Client: My target is an anti-sigma factor antagonist from Thermodesulfobacteriota, possibly just one domain of it.

Target sequence: MDITCTLSNNRALVGLSGRMDAVTAPAFEQHCESLITQGTTAVIADMSGLEYISSAGLRSILSSAKKLRTAGGNLSFCGMTGMVDEVFRVSGFFKMFRVFATKDEALAE

Starting minibinder, 74 residues: NIEGLSTEELEELARILRREMRELEGRVFERMPDYMSDDEVFRKISALLKIIAPLLDLYQATRREIRRNRRRNN

What is the site like?

Consultant: It is mostly helical. The binder's second helix lies along hydrophobic target residues such as L58, L62, V87 and F93, while its first helix reaches the target's E86, V90 and K95. Every structure and binding effect we discuss is computed, not measured.

Client: Each step starts from the best design so far, the reference. Would the binder replacement R67W mature affinity?

Consultant: No, predicted affinity stays flat. Neither arginine nor tryptophan makes a lasting target contact from this second-helix position, so the starting design remains the reference.

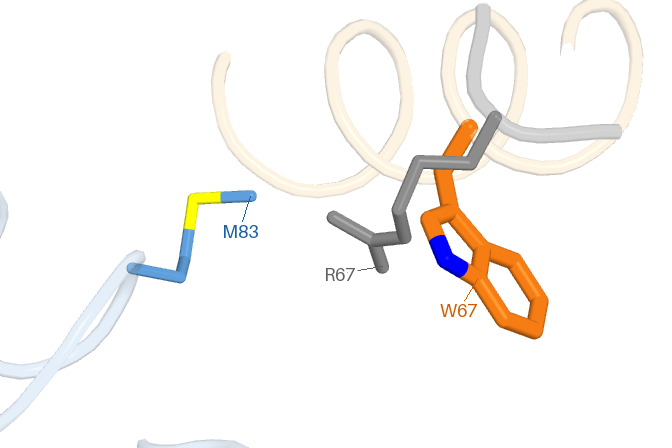
R67W is shown near target M83, with the old side chain gray, the new one orange and target residues blue. Here and below, any dashes link polar atoms that lie close in one sampled model; the discussion ignores those that don't recur across predictions.

Client: Is I45M expected to increase affinity?

Consultant: No change is expected, so isoleucine stays. In the second helix, it rests against target L62, G92, F93 and M96. Methionine keeps all but G92, suggesting that another hydrophobic shape can serve here.

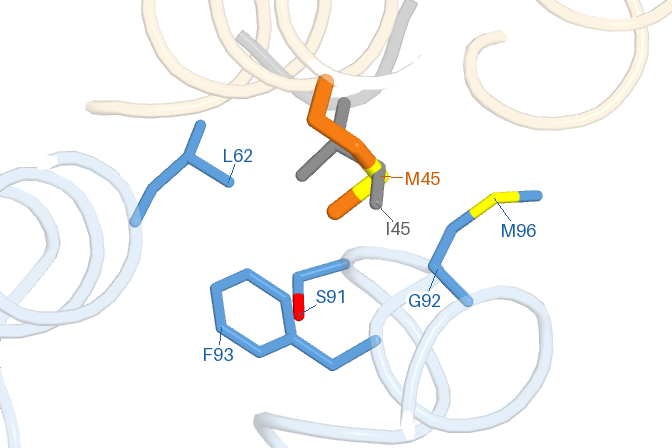
I45M is shown with target L62, G92, F93 and M96.

Client: Does L48D weaken or strengthen binding?

Consultant: It weakens predicted binding and is dropped. The second-helix leucine lies against target S91, whereas aspartate finds no stable partner. A short, charged side chain probably cannot cover that surface.

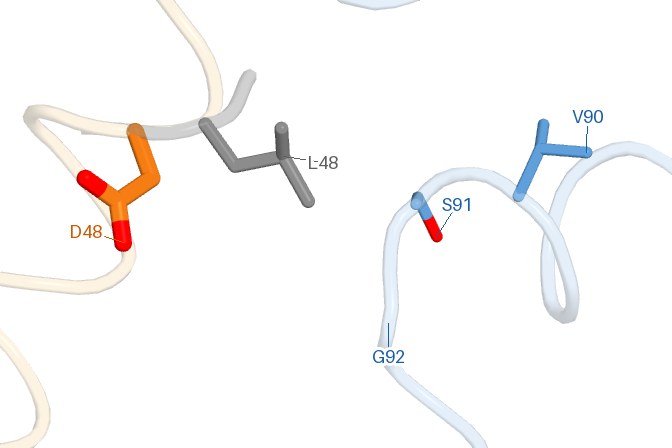
L48D is shown with target V90, S91 and G92.

Client: Would you expect Y59W to loosen the binder's hold?

Consultant: No, the modelled hold tightens. Tyrosine on the second helix only grazes target E86, but tryptophan lies across E86, V87 and V90. Its larger ring plausibly reaches nonpolar surface that tyrosine misses. Binder R18 also gains contact with target V90. This becomes the reference.

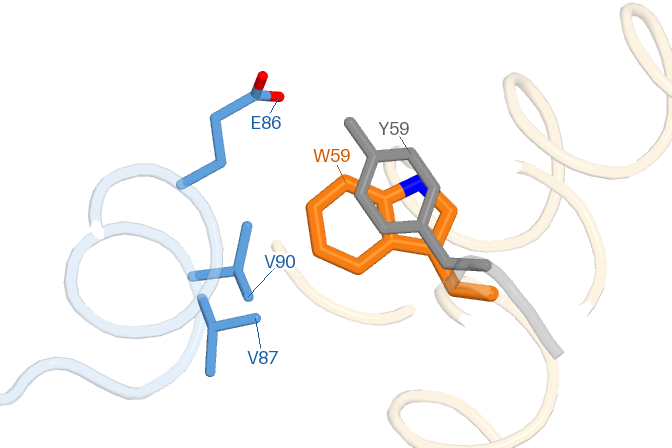
Y59W is shown with target E86, V87 and V90.

Client: Would F42H with R64L count as affinity maturation?

Consultant: Yes, predicted affinity improves, and both second-helix replacements carry forward. Histidine keeps phenylalanine's contacts with target L62, K66 and M96, losing A65 and R69. R64L removes a positive charge near target R19 and sets leucine against target Y52 and M83. Trading repulsion for hydrophobic contact is a plausible explanation, but neither replacement is tested alone.

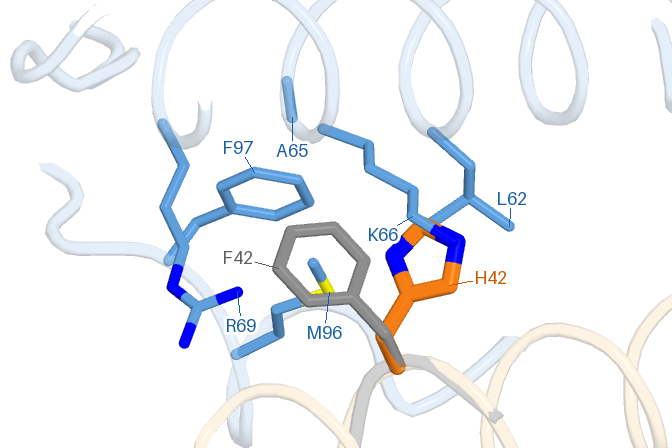
F42H is shown with target L62, A65, K66, R69 and M96.

Client: Should D38A increase affinity?

Consultant: No change is expected, and aspartate stays. Both side chains touch target R69 from the second helix, so the negative charge seems dispensable.

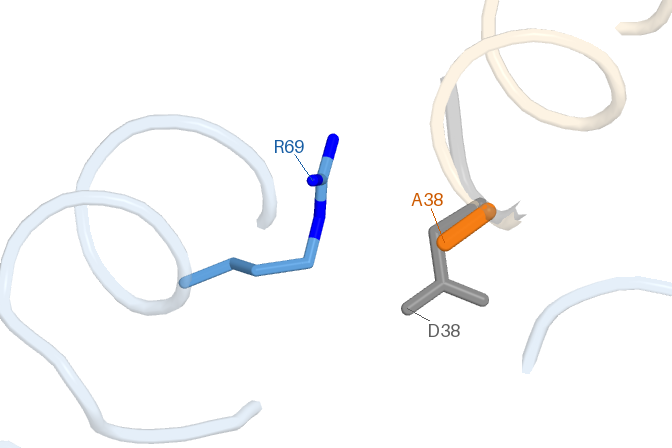
D38A is shown with target R69.

Client: Does R67E weaken binding or strengthen it?

Consultant: Neither; predicted binding is steady, and the reference stands. Arginine only brushes target M83 and glutamate makes no lasting contact, which may explain why reversing the charge matters little.

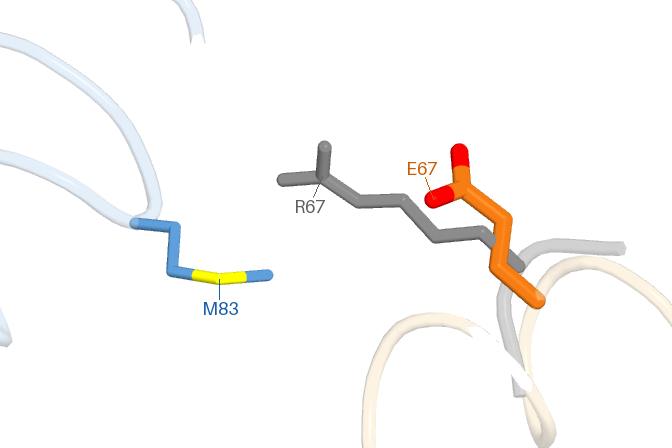
R67E is shown with target M83.

Client: Would L56H with R67K loosen the hold?

Consultant: Yes, the predicted hold loosens greatly, and the pair is discarded. Binder L56, in the second helix, sits against target S55 and V87, while binder R67 skims target M83. The variant cannot be placed reliably, so its contacts are unknown. Since position 67 tolerates other replacements, I suspect the polar histidine ring fits poorly in leucine's place, though this step doesn't isolate it.

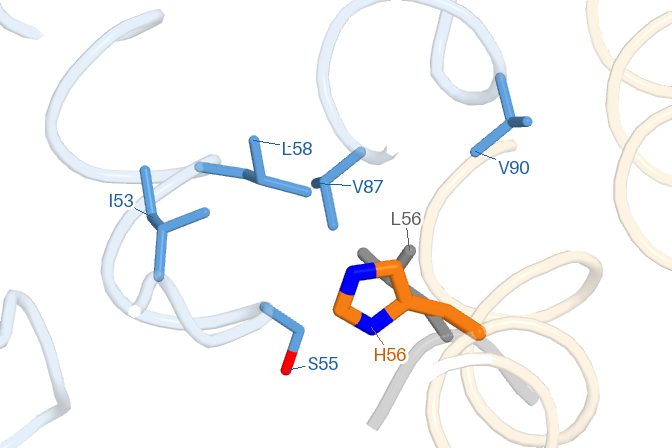
L56H is shown with target S55, L58 and V87.

Client: Would L49M with R67A mature affinity?

Consultant: No, it erodes predicted affinity, so neither is kept. The second-helix leucine meets target S55, L58 and R59; methionine exchanges R59 for F93. Alanine loses arginine's faint touch on target M83. Leucine's branched shape may fit better, but the two effects aren't separated.

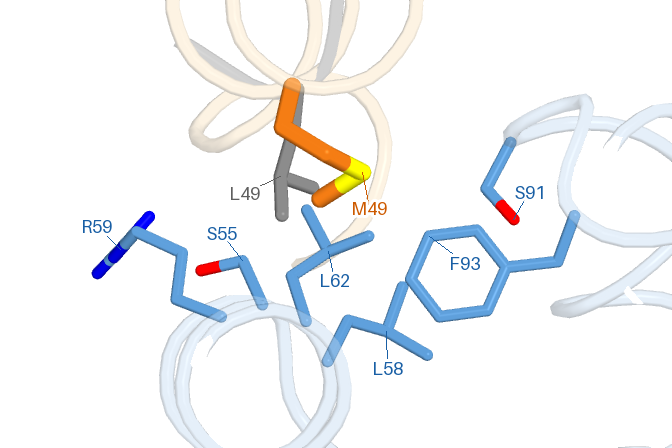
L49M is shown with target S55, L58, R59 and F93.

Client: Is M32S with D57I expected to raise affinity?

Consultant: No, a decrease is expected, and the reference stands. Binder position 32, in a loop, has no stable target contact either way. Binder D57, in the second helix, hydrogen-bonds to the side chain and backbone of target S55, which isoleucine's side chain cannot do. Binder L49, W59 and L64 also lose contact with target S55, V90 and Y52, respectively. The lost hydrogen bonds are the likelier cause, although M32S could affect the binder's fold.

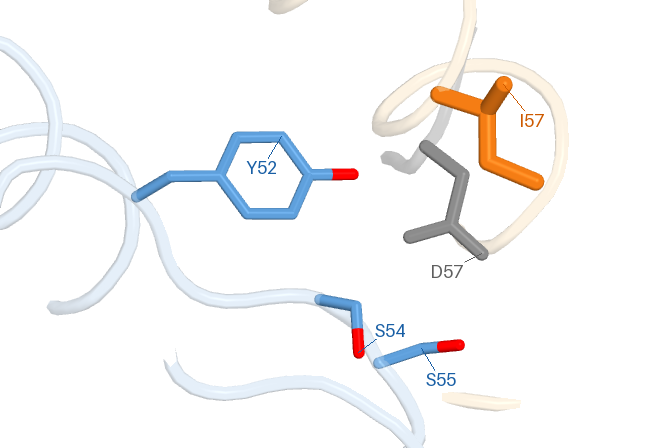
D57I is shown with target Y52, S54 and S55.

Client: Does I45L weaken or strengthen binding?

Consultant: Neither, by prediction, so isoleucine remains. Leucine keeps the contacts with target L62, G92 and F93 and adds M96. As with methionine, this patch seems to accept similarly sized hydrophobic residues.

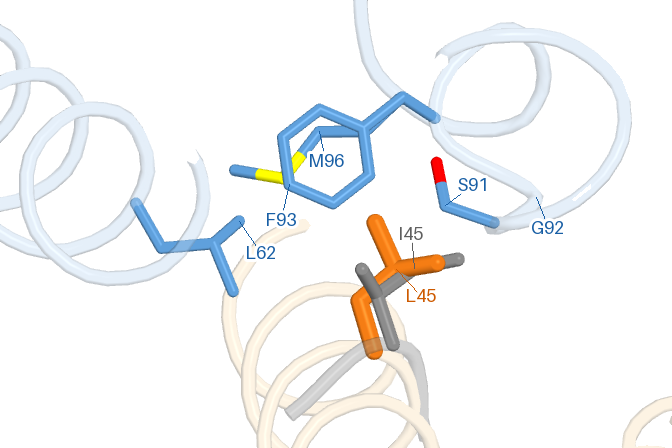
I45L is shown with target L62, G92, F93 and M96.

Client: Would you expect R18S with L48E to loosen the hold?

Consultant: Yes, the computed hold is far looser, and both are dropped. In the first helix, serine loses arginine's contact with target V90, and binder W59 loses V90 too. Glutamate still meets target S91, as leucine does, but shielding a charge from water is costly. Either replacement, or both, could be responsible.

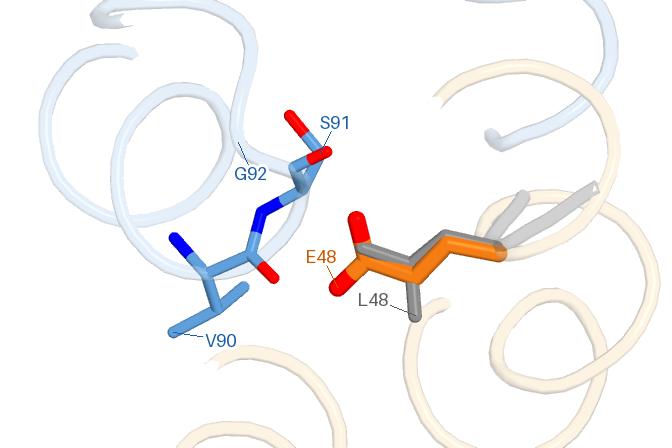
L48E is shown with target V90, S91 and G92.

Client: Is L48Q an affinity-maturing replacement?

Consultant: No, predicted affinity erodes, so leucine stays. Glutamine only grazes target V90 and S91, where leucine sits firmly against S91. Because glutamine is neutral, charge alone seems not to explain this position's losses; it probably needs nonpolar bulk.

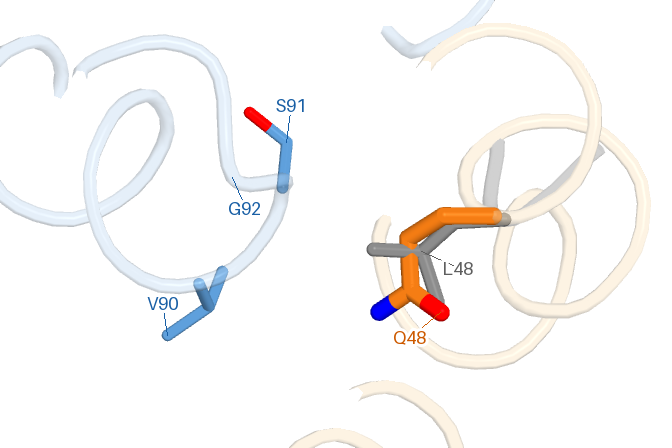
L48Q is shown with target V90, S91 and G92.

Client: Is R18K expected to increase affinity?

Consultant: No change is expected, and arginine stays. Lysine keeps the contact with target V90 and adds a salt bridge to target E86. That may earn little because water competes for exposed charges.

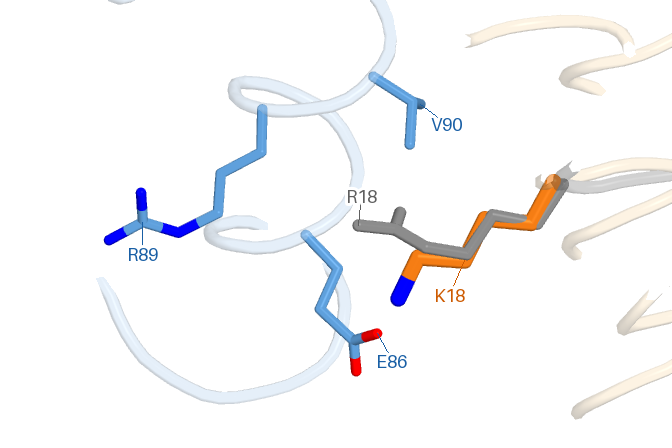
R18K is shown with target E86, R89 and V90.

Client: Does E25H strengthen or weaken binding?

Consultant: Neither; modelled binding holds steady, and glutamate remains. Its salt bridge from the first helix to target K95 gives way to histidine resting against that lysine, so the charge pair appears optional.

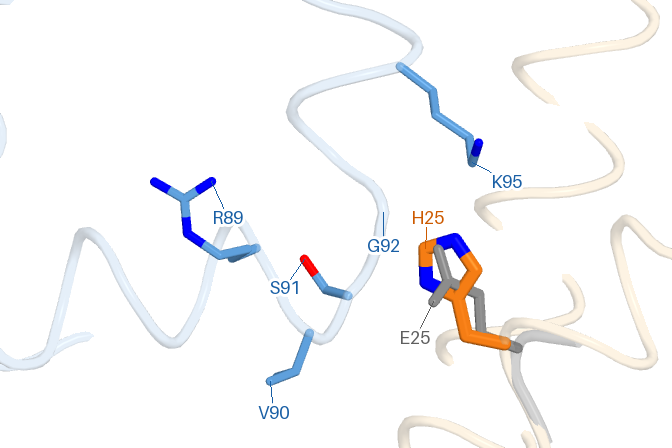
E25H is shown with target V90, G92 and K95.

Client: Would Q60N loosen the hold?

Consultant: No, it tightens the predicted hold and becomes the reference. On the second helix, asparagine keeps glutamine's contact with target Y52 and its hydrogen bond to the target's I53 backbone, but gives up M83 and V87. Binder R22 takes over from R18 against target V90. The contacts don't readily explain the gain; perhaps the shorter side chain makes that hydrogen bond more easily.

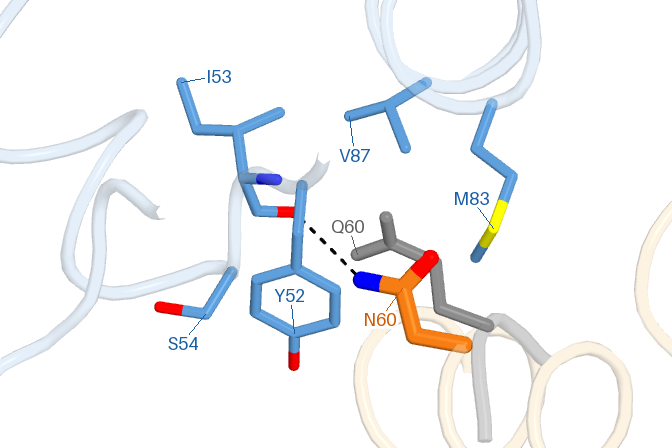
Q60N is shown with target Y52, I53, M83 and V87.

Client: Which design is best overall?

Consultant: This last reference, carrying F42H, Y59W, Q60N and R64L. It is predicted to bind far better than the start, with a confidently modelled interface.

Final sequence: NIEGLSTEELEELARILRREMRELEGRVFERMPDYMSDDEVHRKISALLKIIAPLLDLWNATRLEIRRNRRRNN

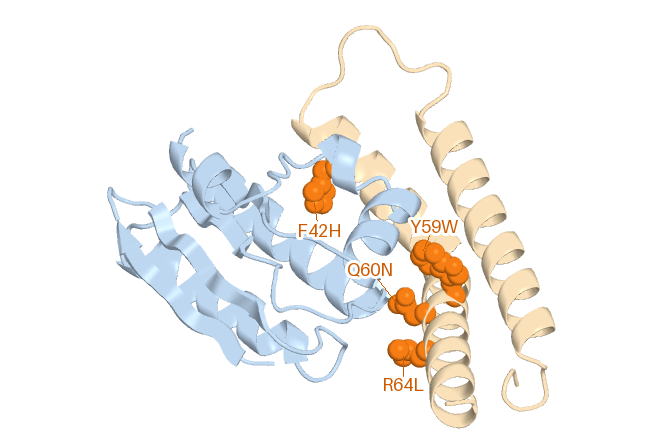
The final complex shows the target pale blue and the binder pale orange, with side chains that differ from the start as orange spheres.

Client: So what does this target want from a binder?

Consultant: The predictions favor a hydrophobic face on the binder's second helix: isoleucine, leucine or methionine at 45, leucine at 48 and probably at 49 and 56, and tryptophan at 59 over target V87 and V90. They favor binder H42 and L64 as a pair, with leucine replacing a positive charge near target R19. Beside that face, they favor short hydrogen-bonding side chains: asparagine at 60 for the target's I53 backbone, and probably aspartate at 57 for target S55.

Binder positions 25, 38 and 67 tolerate the single replacements tried, and 18 accepts lysine. The predictions argue against polar or charged residues at 48 and, less certainly because they come in pairs, against histidine at 56, methionine at 49 and isoleucine at 57.